The target was a reelin domain-containing protein from the fungus Sistotremastrum; the sequence used may represent a single domain. The site combined a largely hydrophobic stretch near its N-terminus with an acidic surface formed by helix, strand and loop residues.

Target sequence: MFSKIFITFIAAVAVTAQGIESGTLTQYTTIPSSFTCGDASGDGPVIAVSPDMLEEFGCGHTVTVFFGTGASATSATATIGQLDTGITSLGNIKGPIILFTALGATGPGPISVTWEP

Starting design, a helical minibinder of 93 residues: MSLLERLEETLRLFEELYDMAGEEDKPMVQKHVDLSRAVTESFRRLEESGELSEEMRREFEEAAEILRSQVERMKAAVERRLKAAARRALKSQ

Structure prediction before any mutation:
């Protein structure tokens, strides 16, 4: 009885603790020949973010992106290196096909993701 | 600070974040409020009844740490949204 209750609480917490940011991941139509952050774009895959997110976290900041829900969710790391002024929702990002592949998804999106800055 | 006091503080913080969150975000915050409340009430009941073992206490300590981390992350996310909204309002003037 007691162990069942705690398992339920811990499992529920784990499910709701994916990335705190929520939005869409869309594939770059054309991979930029030079990223906004240039050499400071980090190890990648390099993602594009809204102006507010680039200001908050800066170039080269590593994030974790999650695709799916619950125990079957997948994740991959990416780095912030591109500004996209067309992104108005803070949770929306763009990325290369290799990020989609790492998440077990197919392009071009949009796919629903969460991510942890 | 006692474990109960920590759980109660975290619950209060989630409730405040619910009030501050935009309508799009309220369902997600509500899920955290509900979970935090359930954990807090379960701990309170077991502590008051004297049924709280050391193993149970350790599990509640772990849950408390997870919930506290989540509320801090959510606070940062809500503040980002408020800051962005304020910037958009200034640009519109």

None of these binders was made or assayed; all structures and outcomes were predictions. Each trial compared one replacement in the binder with the parent, meaning the best design up to that point.

## Trial 1: Arg88Ala

Arg88, in binder helix 3, only grazed target Thr88. Its replacement with alanine was predicted to be tolerated, and the parent was retained. Ala88 made no stable target contact, and binder Arg87 lost a salt bridge to target Glu55. The arginine at position 88 apparently contributed little in this background.

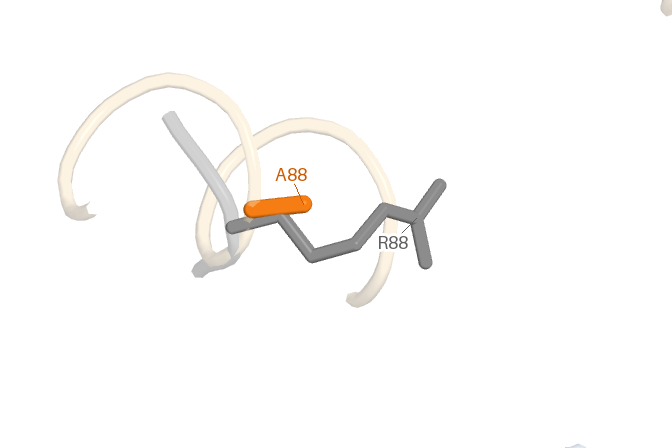
Arg88Ala, with the old binder overlaid on the new pose, the old side chain gray and the new one orange; target residues, otherwise blue, are too distant to appear. Only one of the repeated predictions is pictured each time, with dashes for its possible hydrogen bonds; the discussion ignores those that don't recur across predictions.

## Trial 2: Lys83Arg

Lys83 in helix 3, in marginal contact with target Glu56, was changed to arginine. The predicted gain was large, and this variant became the parent. Arg83 formed a salt bridge with Glu56. Nearby, binder Arg87 switched a bridge from target Glu55 to Glu56, binder Arg88 paired with target Asp52, and binder Arg81 met target Leu90. Since the charge was unchanged, arginine's longer reach and broader hydrogen-bonding group probably helped organize this network.

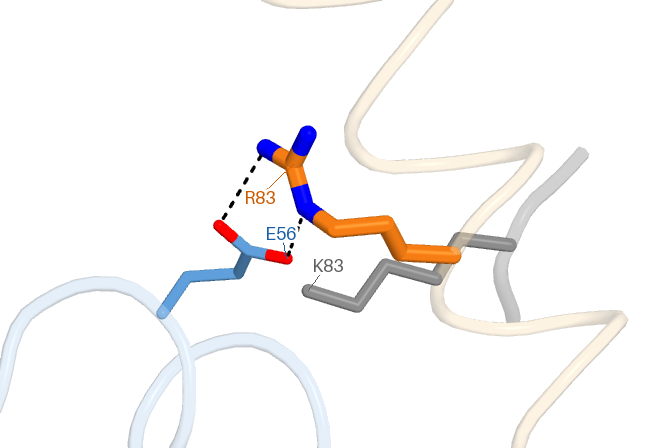
Lys83Arg beside target Glu56.

## Trial 3: Leu35Tyr

Tyrosine replaced Leu35, a helix 2 residue resting against target Ala12. Predicted affinity decreased sharply, and the leucine was kept. Tyr35 contacted target Phe9 and Val13 instead. These contacts did not explain the loss, although a bulky ring with a polar hydroxyl may have fitted this hydrophobic stretch poorly.

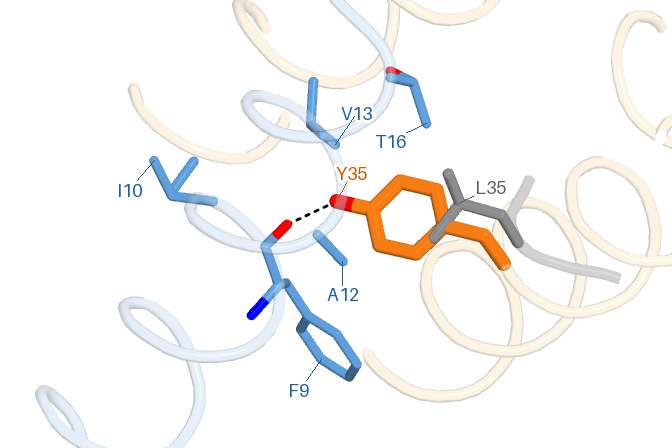
Leu35Tyr with target Phe9, Ile10, Ala12, Val13 and Thr16.

## Trial 4: Arg88Leu

Binder Arg88, now salt-bridged to target Asp52, was changed to leucine. The variant ranked worse and was set aside. Leu88 had no lasting target contact, and the bridge from binder Arg87 to target Glu56 also disappeared. Unlike in trial 1, the arginine had a charged partner to lose, which probably made its removal costly.

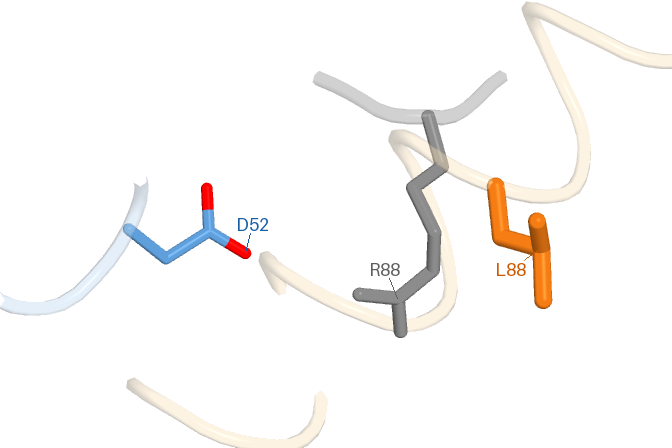
Arg88Leu near target Asp52.

## Trial 5: Ser42Leu

In helix 2, Ser42 lay against target Phe9 and was replaced with leucine. Predicted affinity was essentially unchanged, so the parent stood. Leu42 touched the same ring, suggesting that extra hydrophobic surface offered little here.

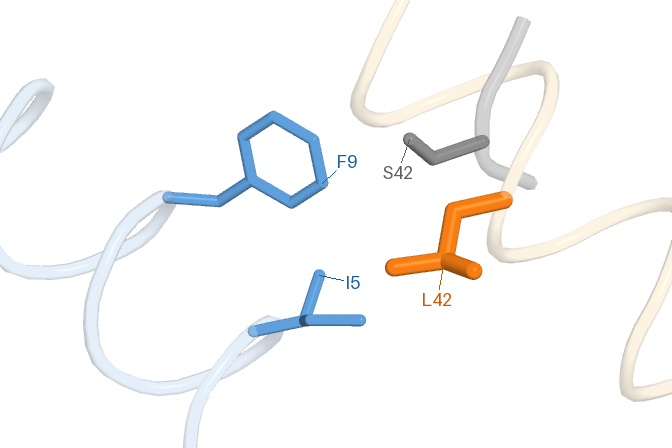
Ser42Leu with target Ile5 and Phe9.

## Trial 6: Arg83Pro

Proline took the place of Arg83, the helix 3 partner of target Glu56. This was predicted to be severely damaging and was not carried forward. The complex could not be modelled reliably. Proline lacks both a positive charge and a backbone amide hydrogen, so it probably disturbed the helix as well as removing the salt bridge.

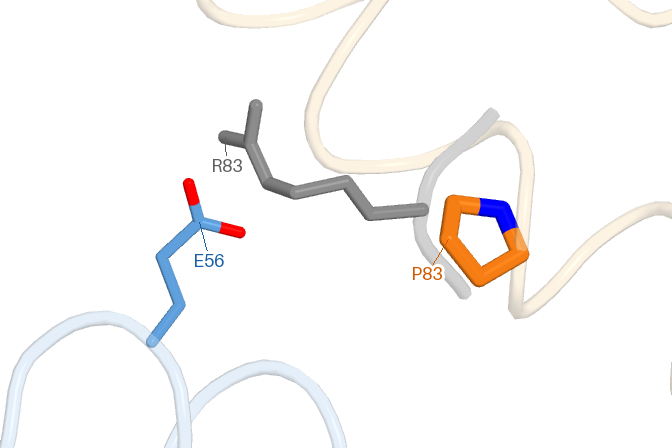
Arg83Pro shown with target Glu56.

## Trial 7: Arg88Met

Binder Arg88, paired with target Asp52, was exchanged for methionine. A predicted loss followed, leaving the parent in place. Met88 found no steady partner, while binder Ala84 lost contact with Asp52 and binder Arg87 lost its bridge to target Glu56. Length and flexibility apparently could not substitute for charge.

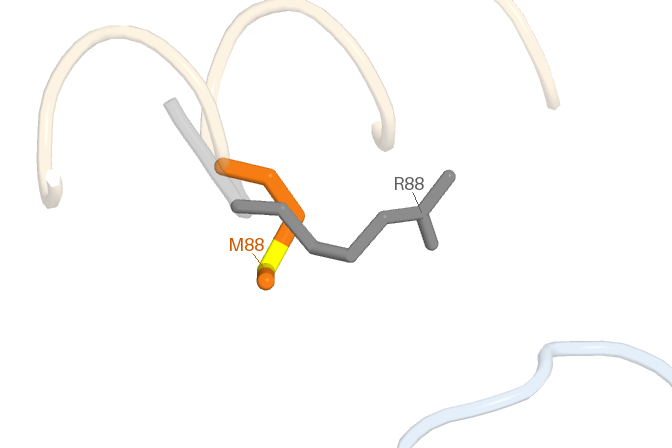
Arg88Met, with the old binder overlaid on the new pose and no target residue near enough to draw.

## Trial 8: Arg87Trp

Arg87 in helix 3 bridged target Asp52 and Glu56 and leaned against Glu55. With tryptophan in its place, the design ranked far worse and was dropped. No dependable binding arrangement emerged. A large neutral ring was presumably a poor replacement for a cation shared between two carboxylates.

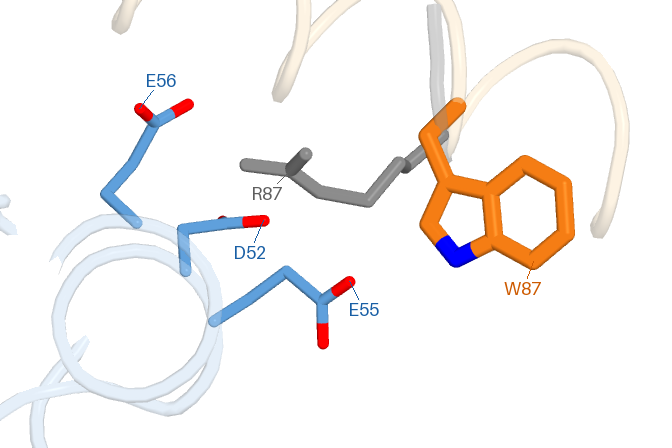
Arg87Trp overlaid on the parent's pose, with target Asp52, Glu55 and Glu56.

## Trial 9: Arg81His

Histidine replaced Arg81, which formed a salt bridge from helix 3 to target Glu21 and touched target Leu90. The replacement was predicted to be advantageous and entered the parent. His81 hydrogen-bonded to Glu21 and lay against both Glu21 and Leu90, while binder Ala77 gained contact with target Ile20. The compact ring may have fitted more closely while preserving a polar interaction.

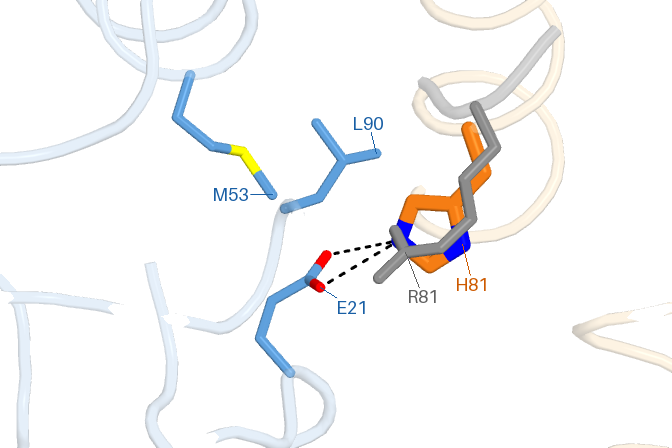
Arg81His among target Glu21, Met53 and Leu90.

## Trial 10: Arg83Met

Binder Arg83, salt-bridged to target Glu56, was changed to methionine. The result was a large predicted loss, and arginine stayed. Met83 made no persistent target contact. Because methionine is long and suits helices, the loss pointed to the missing charged group as the likely cause.

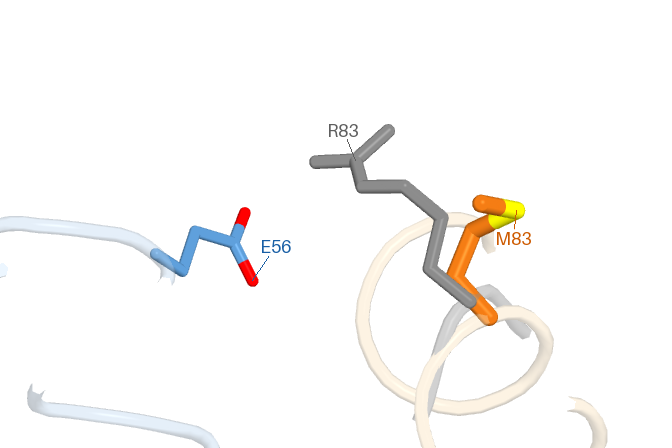
Arg83Met beside target Glu56.

## Trial 11: Met74Val

Met74 in helix 3, which rested on target Ile20, was shortened to valine. Predicted affinity increased, and the variant became the parent. Val74 itself only brushed Ile20, but binder Met28 and Arg73 both gained contact with that residue. The smaller side chain may have left room for them to close around it.

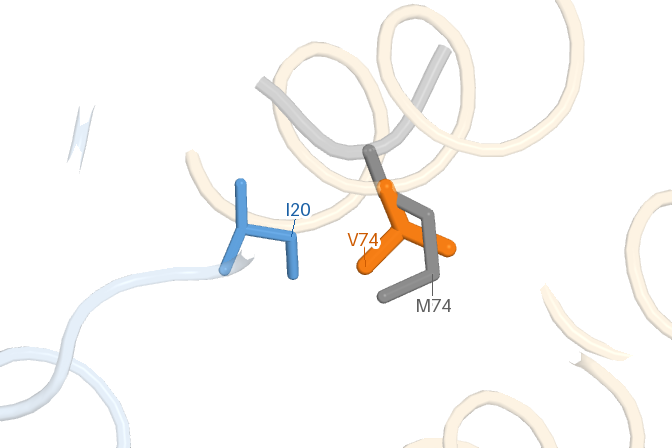
Met74Val next to target Ile20.

## Trial 12: Gln70Met

Methionine was substituted for Gln70, a helix 3 residue touching target Val15. The variant ranked level with the parent and was not adopted. Met70 had no stable target contact, and binder Met28 and Arg73 drew away from target Ile20. The neutral result suggested that these contacts were dispensable, making the explanation for trial 11 tentative.

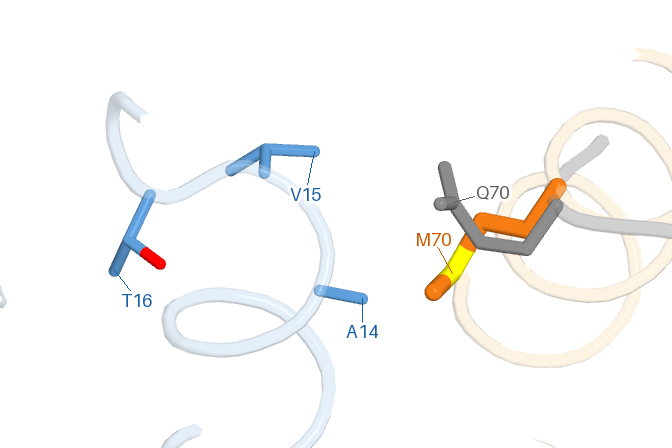
Gln70Met with target Ala14, Val15 and Thr16.

## Trial 13: Met28Tyr

Met28, which reached target Ile20 from helix 2, was replaced with tyrosine. Predicted affinity decreased steeply, so methionine was retained. Tyr28 contacted target Gln18 and Ile20, but the binder shifted. Its Arg73 lost a hydrogen bond to the Gln18 backbone, and its His81 left target Leu90. The rigid ring probably gained its place at the expense of the surrounding fit.

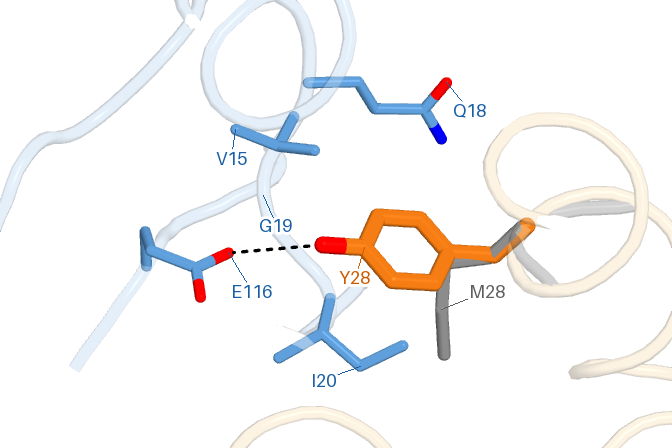
Met28Tyr, with the old binder overlaid on the new pose, near target Val15, Gln18, Gly19, Ile20 and Glu116.

## Trial 14: Leu46Met

Leu46 in helix 2 had no steady target contact in the parent. Methionine there was predicted to be tolerated, without an advantage, and was not kept. Met46 made only glancing contact with target Phe2, consistent with a peripheral position.

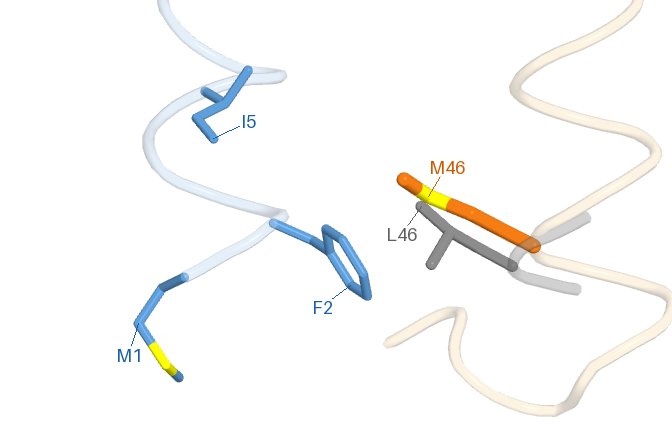
Leu46Met with target Met1, Phe2 and Ile5.

## Trial 15: Ala84Asn

Asparagine replaced Ala84, which sat in helix 3 against target Asp52 and Leu90. This design ranked worse and was discarded. Asn84 still touched Leu90 and hydrogen-bonded to Asp52, but the salt bridges from binder Arg87 to target Glu56 and from binder Arg88 to Asp52 were lost. The larger polar side chain may have competed with the neighbouring arginines.

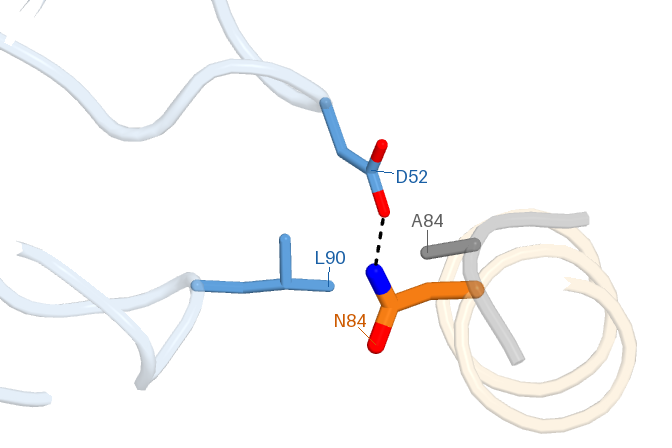
Ala84Asn alongside target Asp52 and Leu90.

## Trial 16: Lys91Arg

Lys91, near the end of helix 3 and without a stable target partner, was changed to arginine. There was no appreciable predicted gain or loss, and the parent remained. Arg91 grazed target Asp52, the pose moved, and binder Arg88 lost its bonds to Asp52 and the target Thr88 backbone. Those particular bonds were perhaps expendable while positive charge remained nearby.

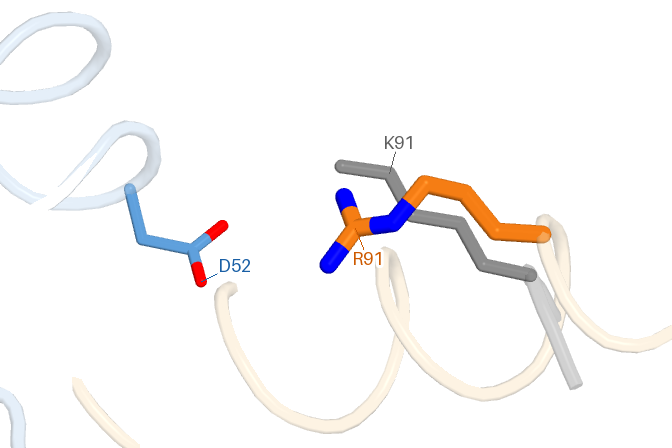
Lys91Arg near target Asp52.

## Trial 17: Arg83Ala

Binder Arg83, the salt-bridge partner of target Glu56, was cut back to alanine. The variant ranked far worse and was not retained. Ala83 made no lasting contact, the binder moved, and its Arg87 also lost the bridge to Glu56. As alanine favors helices, this again implicated the missing guanidinium group.

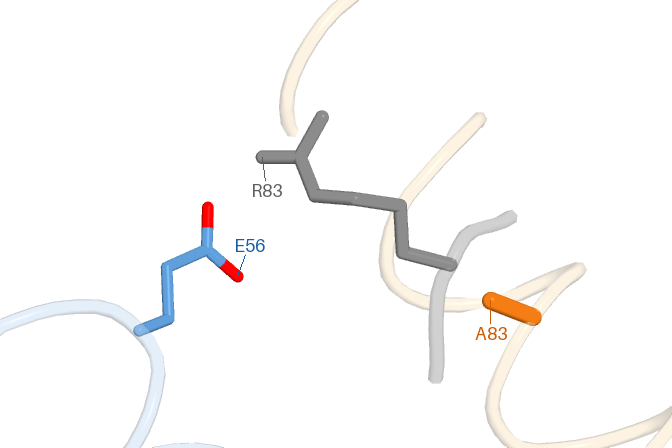
Arg83Ala with target Glu56.

## Trial 18: Gln70Ser

Serine replaced binder Gln70, which lay against target Val15. Predicted affinity stayed about the same, and glutamine was kept. Ser70 scarcely reached Val15, and binder Arg73 lost contact with target Ile20. Together with Gln70Met, this suggested that position 70 was fairly indifferent to size and polarity.

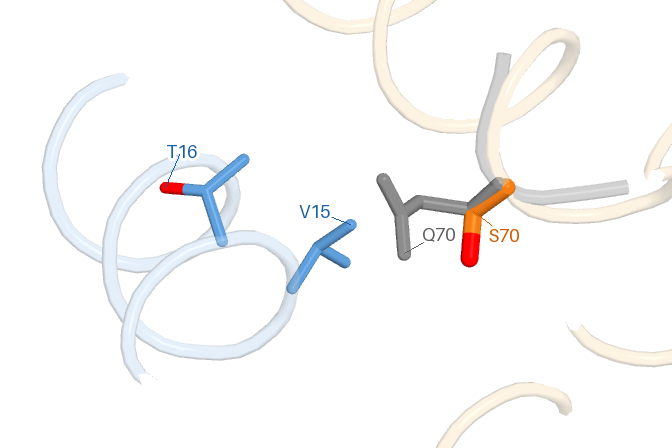
Gln70Ser beside target Val15 and Thr16.

## Trial 19: Arg88Phe

Binder Arg88 bridged target Asp52 and hydrogen-bonded to the backbone of target Thr88. Its replacement with phenylalanine was predicted to be damaging, and the parent was kept. Phe88 found no stable partner, the pose shifted, and binder Arg87 lost its bridge to target Glu56, as with leucine and methionine here. New contacts elsewhere with target Phe2 and Phe6 apparently did not offset the weakened charge network.

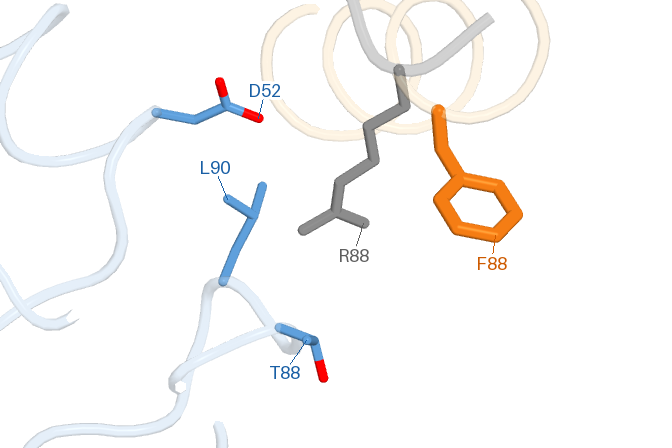
Arg88Phe with target Asp52, Thr88 and Leu90.

## The resulting design

The best design carried Lys83Arg, Arg81His and Met74Val. It ranked far better than the starting design, and its interface was predicted with confidence.

Final sequence: MSLLERLEETLRLFEELYDMAGEEDKPMVQKHVDLSRAVTESFRRLEESGELSEEMRREFEEAAEILRSQVERVKAAVERHLRAAARRALKSQ

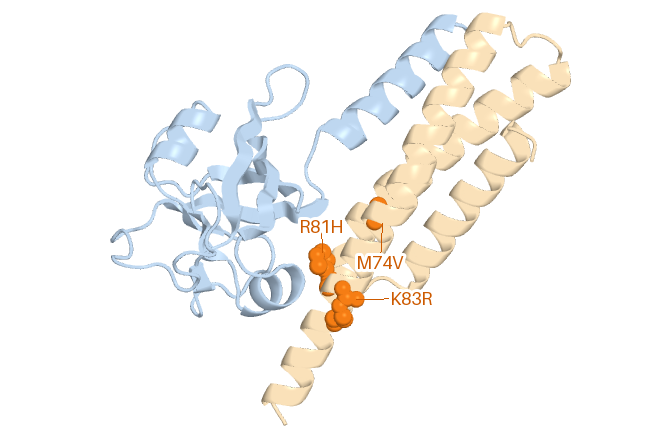
The final complex, with the target pale blue, the binder pale orange and side chains differing from the start as orange spheres.

The predictions favored a binder whose helix 3 presented arginines to the target's acidic surface. Binder Arg83 paired with target Glu56, Arg87 with Asp52 and Glu56, and Arg88 with Asp52. At position 83 even lysine ranked far below arginine, and once that arginine was present, every hydrophobic replacement tried at position 88 brought a predicted loss. Binder Arg73 and Arg80 added bridges to target Glu116 and Glu21, respectively, although neither was varied.

Between these charges, the predictions favored compact binder side chains: histidine at 81 against target Glu21 and Leu90, alanine at 84 beside target Asp52, and valine at 74 near target Ile20. In helix 2 they preferred methionine at 28 and leucine at 35, whereas binder positions 42, 46, 70 and 91 tolerated the alternatives tried. They argued against removing the charge at 83, 87 or 88, placing proline within the binding helix, enlarging position 84 to asparagine, or introducing tyrosine at 28 or 35.